Interviewer: The target is an exosome protein from Caldiarchaeum subterraneum.

Target sequence: MLKLVKLTCRTHVYSTENIEKVKKAVKNILGENILPSSKTSLTGHFGDNITVLEYVGENPDQVGEIFKRVVARVGMSVVGVEERGGGGGKLHIRLDKQKAYLGEVAAEDIDPIKLEFTYVGDWREALKWQSIT

Starting minibinder: SNFNFDERFTERELNEMIDKIVDSDPLVSAEEKREIKKQMKKILAEDGRGKESMSVRELIELFGSKGSGHEFQIMLKVLSELSKENARRNQ

Designer: All structures and binding outcomes here are computed, not measured.

Interviewer: Binder Ser1 grazes target Asp109 and Ile110, and binder Gly69 grazes target Tyr14 and Asp48. Is S1M with G69A worth synthesizing for tighter binding?

Designer: No, predicted binding is far worse. No reliable pose emerges, so contacts cannot say why.

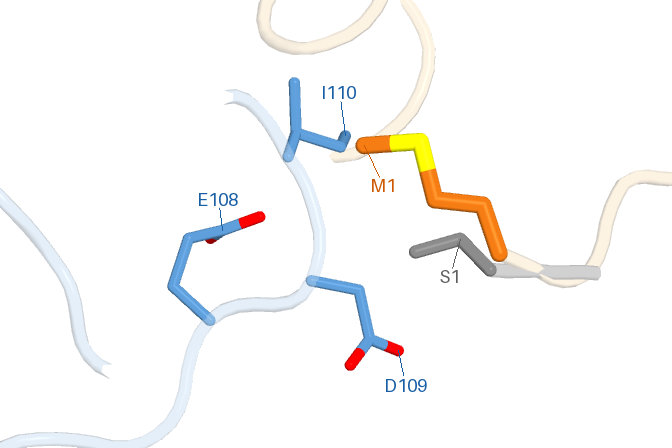
S1M overlaid on the parent's pose, with the old side chain gray, the new orange, and target Glu108, Asp109 and Ile110 blue. Each close-up shows one of several predicted models, with close polar atoms joined by dashes; a bond that most other predictions lack is treated as absent in the text.

Interviewer: Binder Glu32 and Ile36 rest against target Thr16, while binder Lys77 hydrogen-bonds to target Gln98 and touches Ile110. Are E32D, I36L and K77Y together harmful or helpful?

Designer: Very harmful, by prediction. The binder has no convincing placement, and no single change can be blamed.

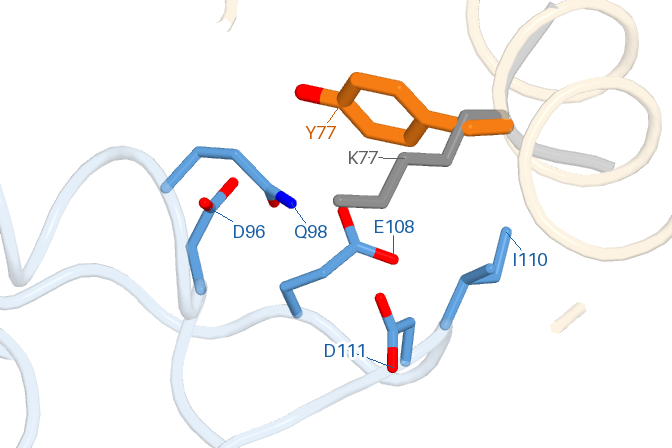
K77Y overlaid on the parent's pose, near target Gln98, Glu108 and Ile110.

Interviewer: Binder Leu76, like Lys77, lies against target Ile110. How do you rate G69S, L76I and K77W for affinity?

Designer: Strongly negative in the model, and the pose changes. Ser69 hydrogen-bonds to target Glu54 and Glu116, Ile76 meets target Leu42, and Trp77 has no lasting partner. The original site may not accommodate this combination.

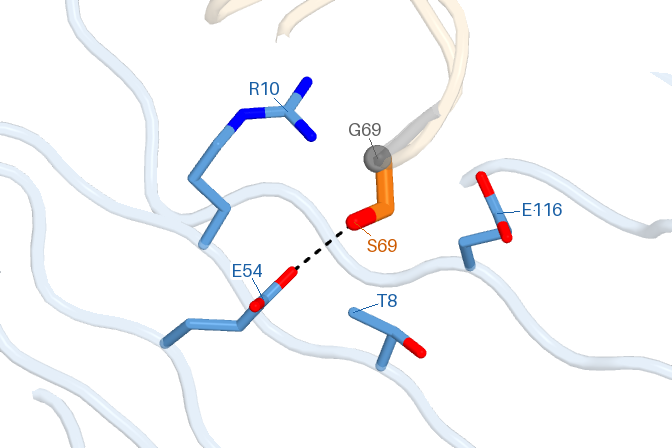
G69S near target Glu54 and Glu116, with the parent overlaid on the new pose.

Interviewer: Do S1Q and G69D, at those two lightly touching binder positions, improve on the parent?

Designer: No, they are a large predicted step backward, with no dependable pose. Asp69 might repel target Asp48, but its effect is not isolated.

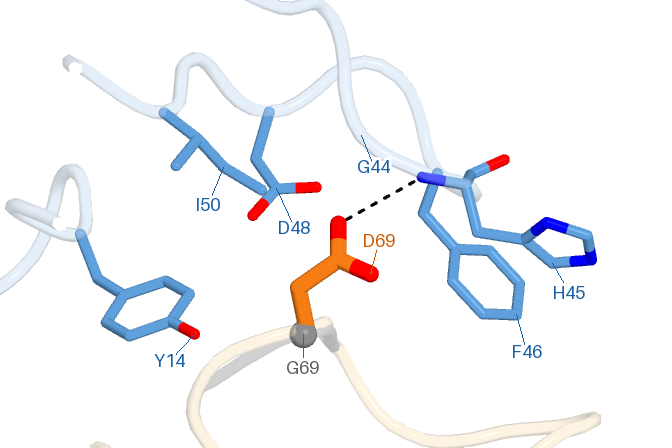
G69D near target Tyr14, Asp48 and Ile50.

Interviewer: V28N and E32H alter residues touching target Thr16, the valine only faintly, and G67L alters one skimming target Phe46. Is the set beneficial?

Designer: No, it is predicted to be detrimental. Asn28 and His32 both hydrogen-bond to Thr16, and Leu67 stays peripheral. However, binder Asp25, Ile36 and Gln73 lose packing against target Gln98, Thr16 and Tyr14 respectively, which may outweigh the new bonds.

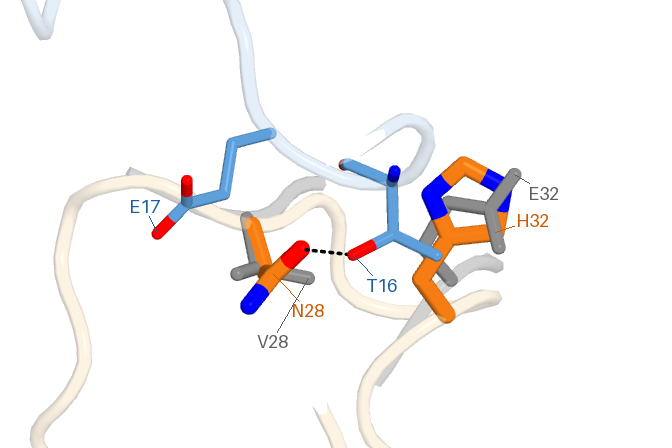
V28N and E32H beside target Thr16 and Glu17.

Interviewer: Binder Asp25 hydrogen-bonds to target Gln98 but sits near the target's like-charged Glu17. With D25T, plus L76A and K77L beside target Ile110, is binding up, down or flat?

Designer: Flat, as computed. Thr25 touches Gln98, and Ala76 and Leu77 still reach Ile110. Relief of repulsion may offset losing two hydrogen bonds to Gln98.

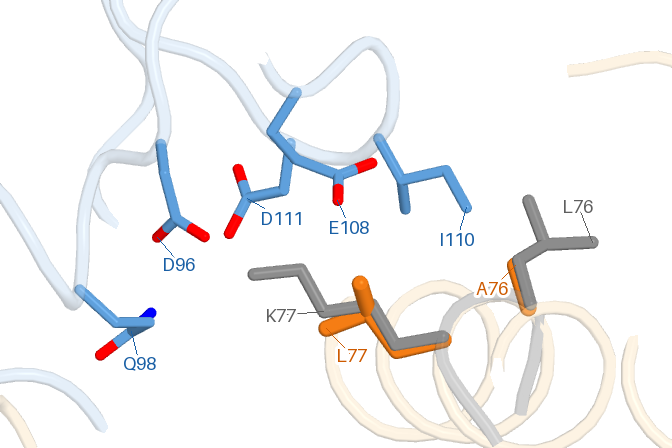
K77L and L76A near target Gln98 and Ile110.

Interviewer: Is a variant with V28A and E32K beside target Thr16, and G69S beside target Tyr14, worth making?

Designer: No, it is expected to bind far worse. Without a trustworthy pose, the cause stays open.

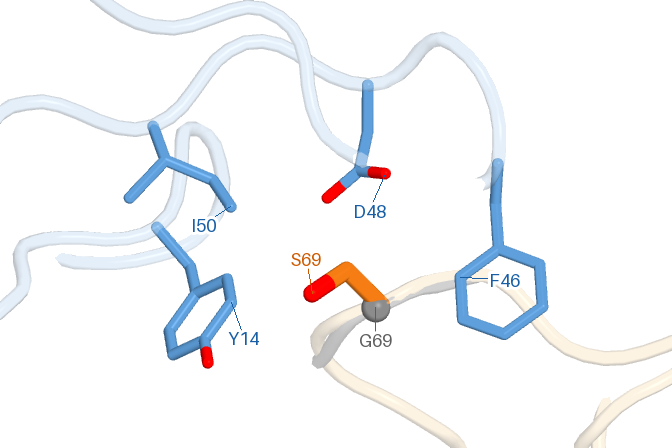
G69S overlaid on the parent's pose, near target Tyr14, Asp48 and Ile50.

Interviewer: The binder's loop residue Leu27 nestles among target Glu17, Lys21, Val22, Lys97, Gln98 and Tyr101. Does L27F, with G69W beside target Tyr14, help or harm?

Designer: It harms predicted binding. Phe27 adds target Ala25, and Trp69 leans on target Tyr14 and Ile50, but other binder residues lose packing against target Gln98, Leu102 and Asp111. The bulky rings may displace their neighbours.

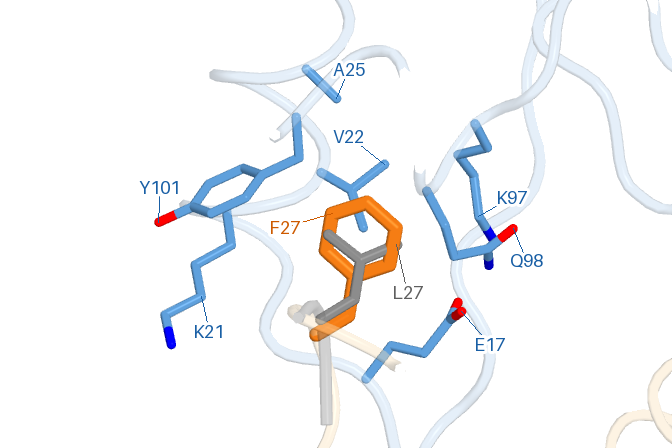
L27F among target Lys21, Val22, Ala25 and Tyr101.

Interviewer: How would you rate D25Q, G67F and G69A, where the parent bonds to target Gln98 and brushes target Phe46, Tyr14 and Asp48?

Designer: Positive for predicted affinity, so this becomes the parent. Gln25 keeps the Gln98 bond without a negative charge, and Phe67 remains marginal. Ala69, in helix 4, fits against target Tyr14 and Ile50, its backbone bonding to Asp48. Gln98 trades its bond with binder Lys77 for one with Leu27's backbone. Less repulsion and snugger packing may both contribute.

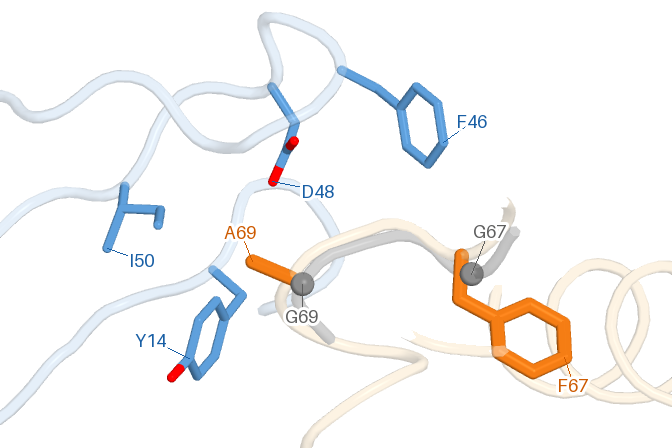
G69A and G67F near target Tyr14, Phe46, Asp48 and Ile50.

Interviewer: Binder Gly64 skims target His45, while binder Leu76 and, faintly, Ser80 touch target Ile110. Are G64A, L76K and S80T an improvement?

Designer: No, the prediction is roughly equal, so the parent stays. Contacts are unchanged, perhaps because lysine's hydrocarbon stem can stand in for leucine.

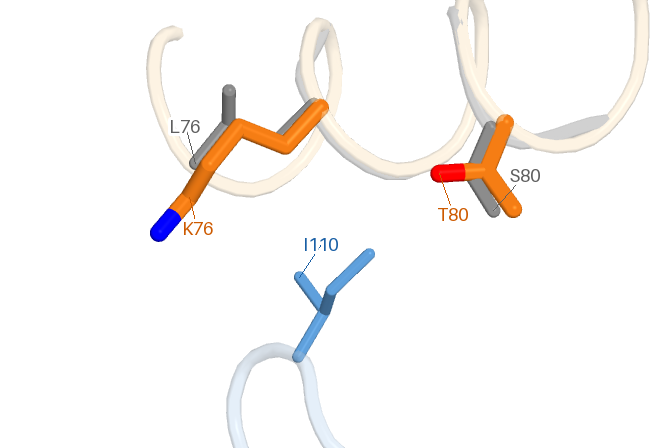
L76K and S80T beside target Ile110.

Interviewer: L27A and L76A shorten the leucines in the target's pocket and on its Ile110. Can they be regarded as beneficial?

Designer: No, they are modelled as severely detrimental. Ala27 keeps its backbone bonds but packs only against target Glu17, while Ala76 retains Ile110. The emptied pocket is the likelier cause, since L76A appeared earlier in a neutral variant.

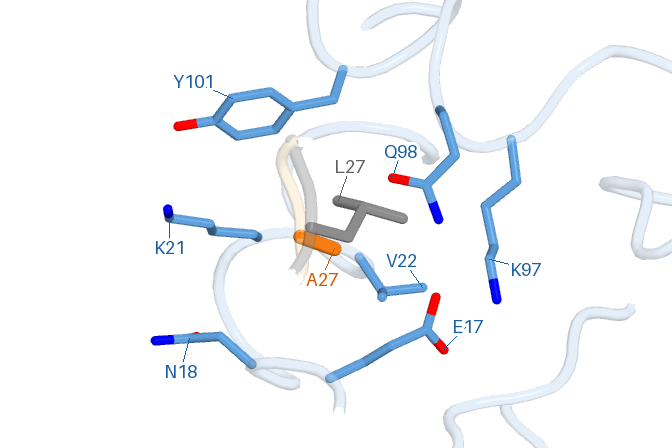
L27A among target Glu17, Lys21, Val22 and Tyr101.

Interviewer: Binder Lys42 has no stable target contact, while binder Gln73 touches target Tyr14 and Asp111, bonding to the latter's backbone. Up, down or flat after K42E and Q73E?

Designer: Flat, by prediction. Glu42 stays unengaged, and Glu73 keeps Tyr14 but loses Asp111, suggesting that contact is dispensable here.

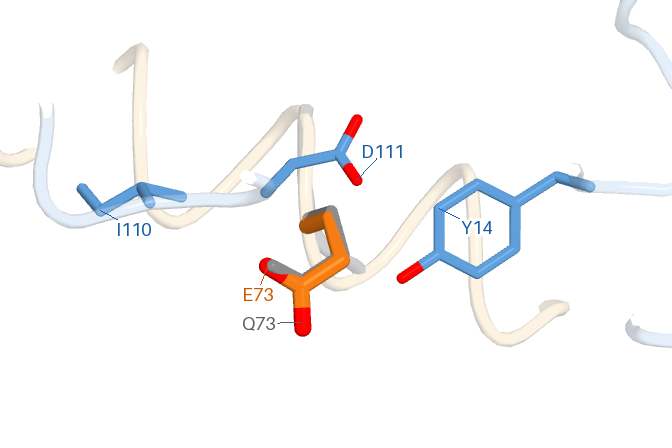
Q73E near target Tyr14, Ile110 and Asp111.

Interviewer: The binder's loop residue Pro26 lies against target Gln98, Tyr101 and Leu102, and its Lys77 against target Ile110. Is P26I with K77W worth synthesizing?

Designer: No, binding is expected to weaken. Ile26 keeps those partners and Trp77 adds target Gln98 and Glu108. But binder Gln25 loses its Gln98 packing, and binder Leu27 loses target Val22 and its Gln98 bond. Proline's rigidity may help seat the loop.

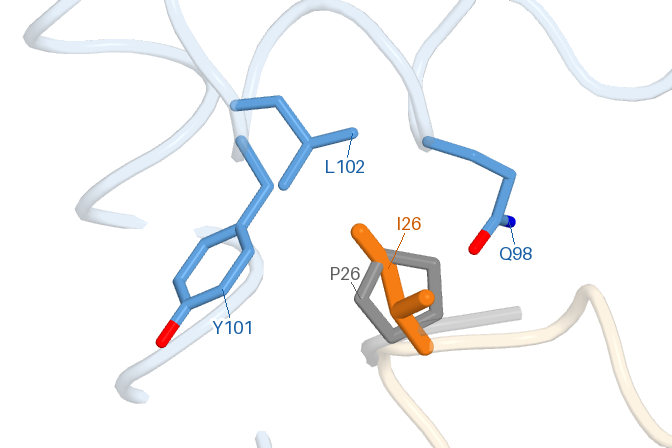
P26I against target Gln98, Tyr101 and Leu102.

Interviewer: Binder His70 touches target Tyr14 and Glu17 and hydrogen-bonds to Thr16. Is H70R, with P26A and L27W in the pocket-filling loop, harmful or helpful?

Designer: Very harmful in the prediction, with no credible pose. Tryptophan may overfill the pocket, though three well-connected residues change at once.

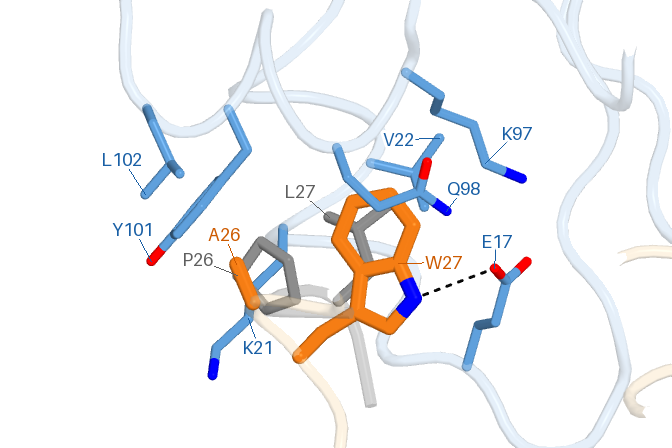
L27W and P26A near target Lys21, Gln98 and Tyr101.

Interviewer: Binder Gln25 bonds to target Gln98, and binder Phe67 grazes target Phe46. What is your rating of Q25N with F67G?

Designer: Positive for computed affinity, making this the new parent. Asn25 still touches Gln98, though both it and binder Leu27 lack the parent's hydrogen bonds there, and Gly67 still grazes Phe46. The contacts do not explain the gain.

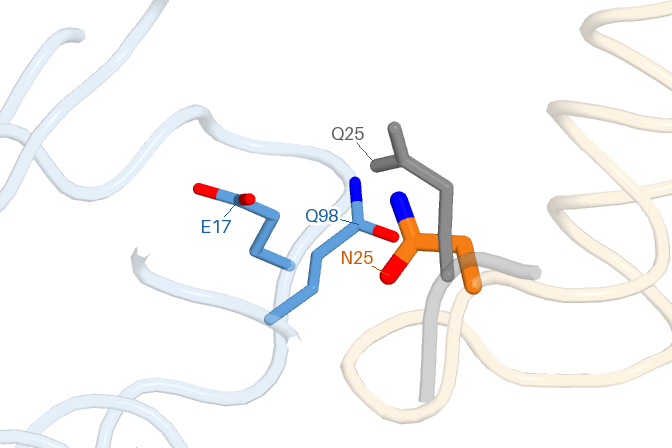
Q25N near target Glu17 and Gln98.

Interviewer: Binder Ile36 meets target Thr16, Lys66 skims target Phe46, and Leu76 meets target Ile110. Do I36F, K66H and L76F improve on this parent?

Designer: No, they are a big predicted step backward. Phe36 hardly reaches Thr16, His66 stays marginal, and Phe76 keeps Ile110, while binder Gln73 loses target Asp111. The larger rings may disturb how the helices sit.

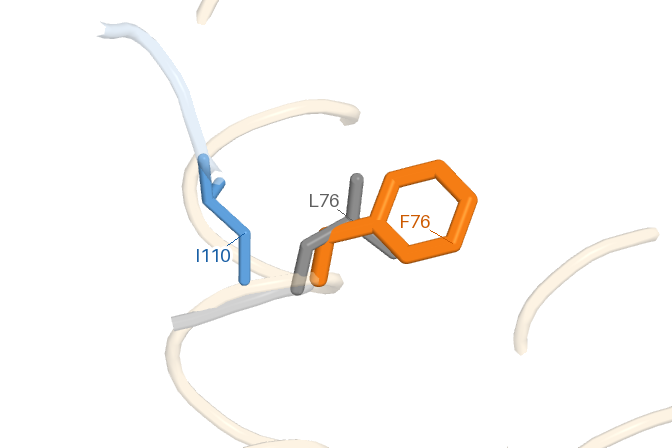
L76F beside target Ile110.

Interviewer: Is K66M beside target Phe46, with Q73E against target Tyr14 and Asp111, beneficial?

Designer: No, it is predicted to be inconsequential. Both positions keep their contacts, plausibly because one is peripheral and the other keeps its shape.

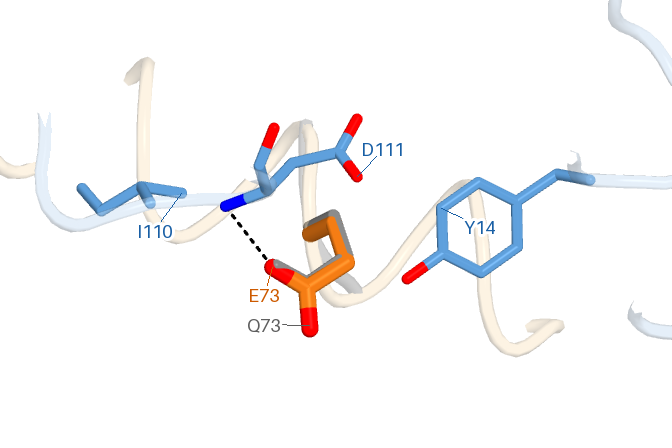
Q73E beside target Tyr14, Ile110 and Asp111.

Interviewer: Which design is best overall?

Designer: The parent produced by Q25N and F67G. It differs from the start only by D25N and G69A, yet is predicted to bind far better, with a confidently modelled interface.

Final sequence: SNFNFDERFTERELNEMIDKIVDSNPLVSAEEKREIKKQMKKILAEDGRGKESMSVRELIELFGSKGSAHEFQIMLKVLSELSKENARRNQ

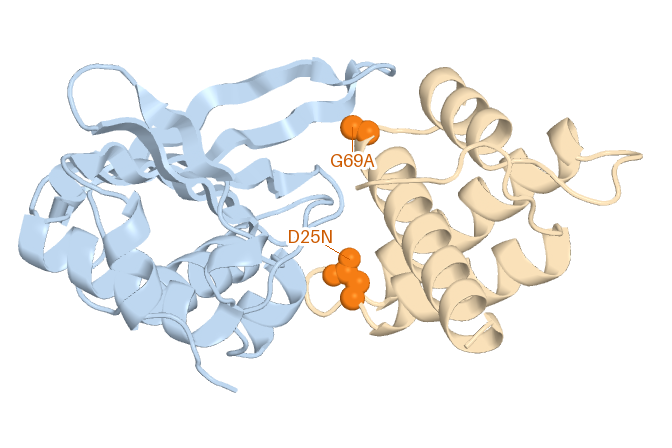
The final complex, with the target pale blue, the binder pale orange, and side chains differing from the start as orange spheres.

Interviewer: What does this target want from a binder?

Designer: The predictions favor a loop with Pro26 against target Gln98, Tyr101 and Leu102, and Leu27 filling the adjacent pocket while its backbone bonds to target Asn18. They favor an uncharged amide at binder position 25, near target Glu17.

On helix 4, they favor a small Ala69 against target Tyr14 and Ile50, although it fares badly alongside S1M and is never tested alone. Binder His70, Glu32 and Ile36 are retained around target Thr16. Binder position 73 tolerates glutamate, and positions 76 and 77 accept several nonaromatic side chains against target Ile110.

Variants that shrink or enlarge Leu27, replace Ser1, Pro26 or Glu32, put serine, aspartate or tryptophan at 69, or add aromatics at 36, 76 or 77 are all predicted to bind worse. Those changes always come in combinations, so each is a caution, not an isolated cause.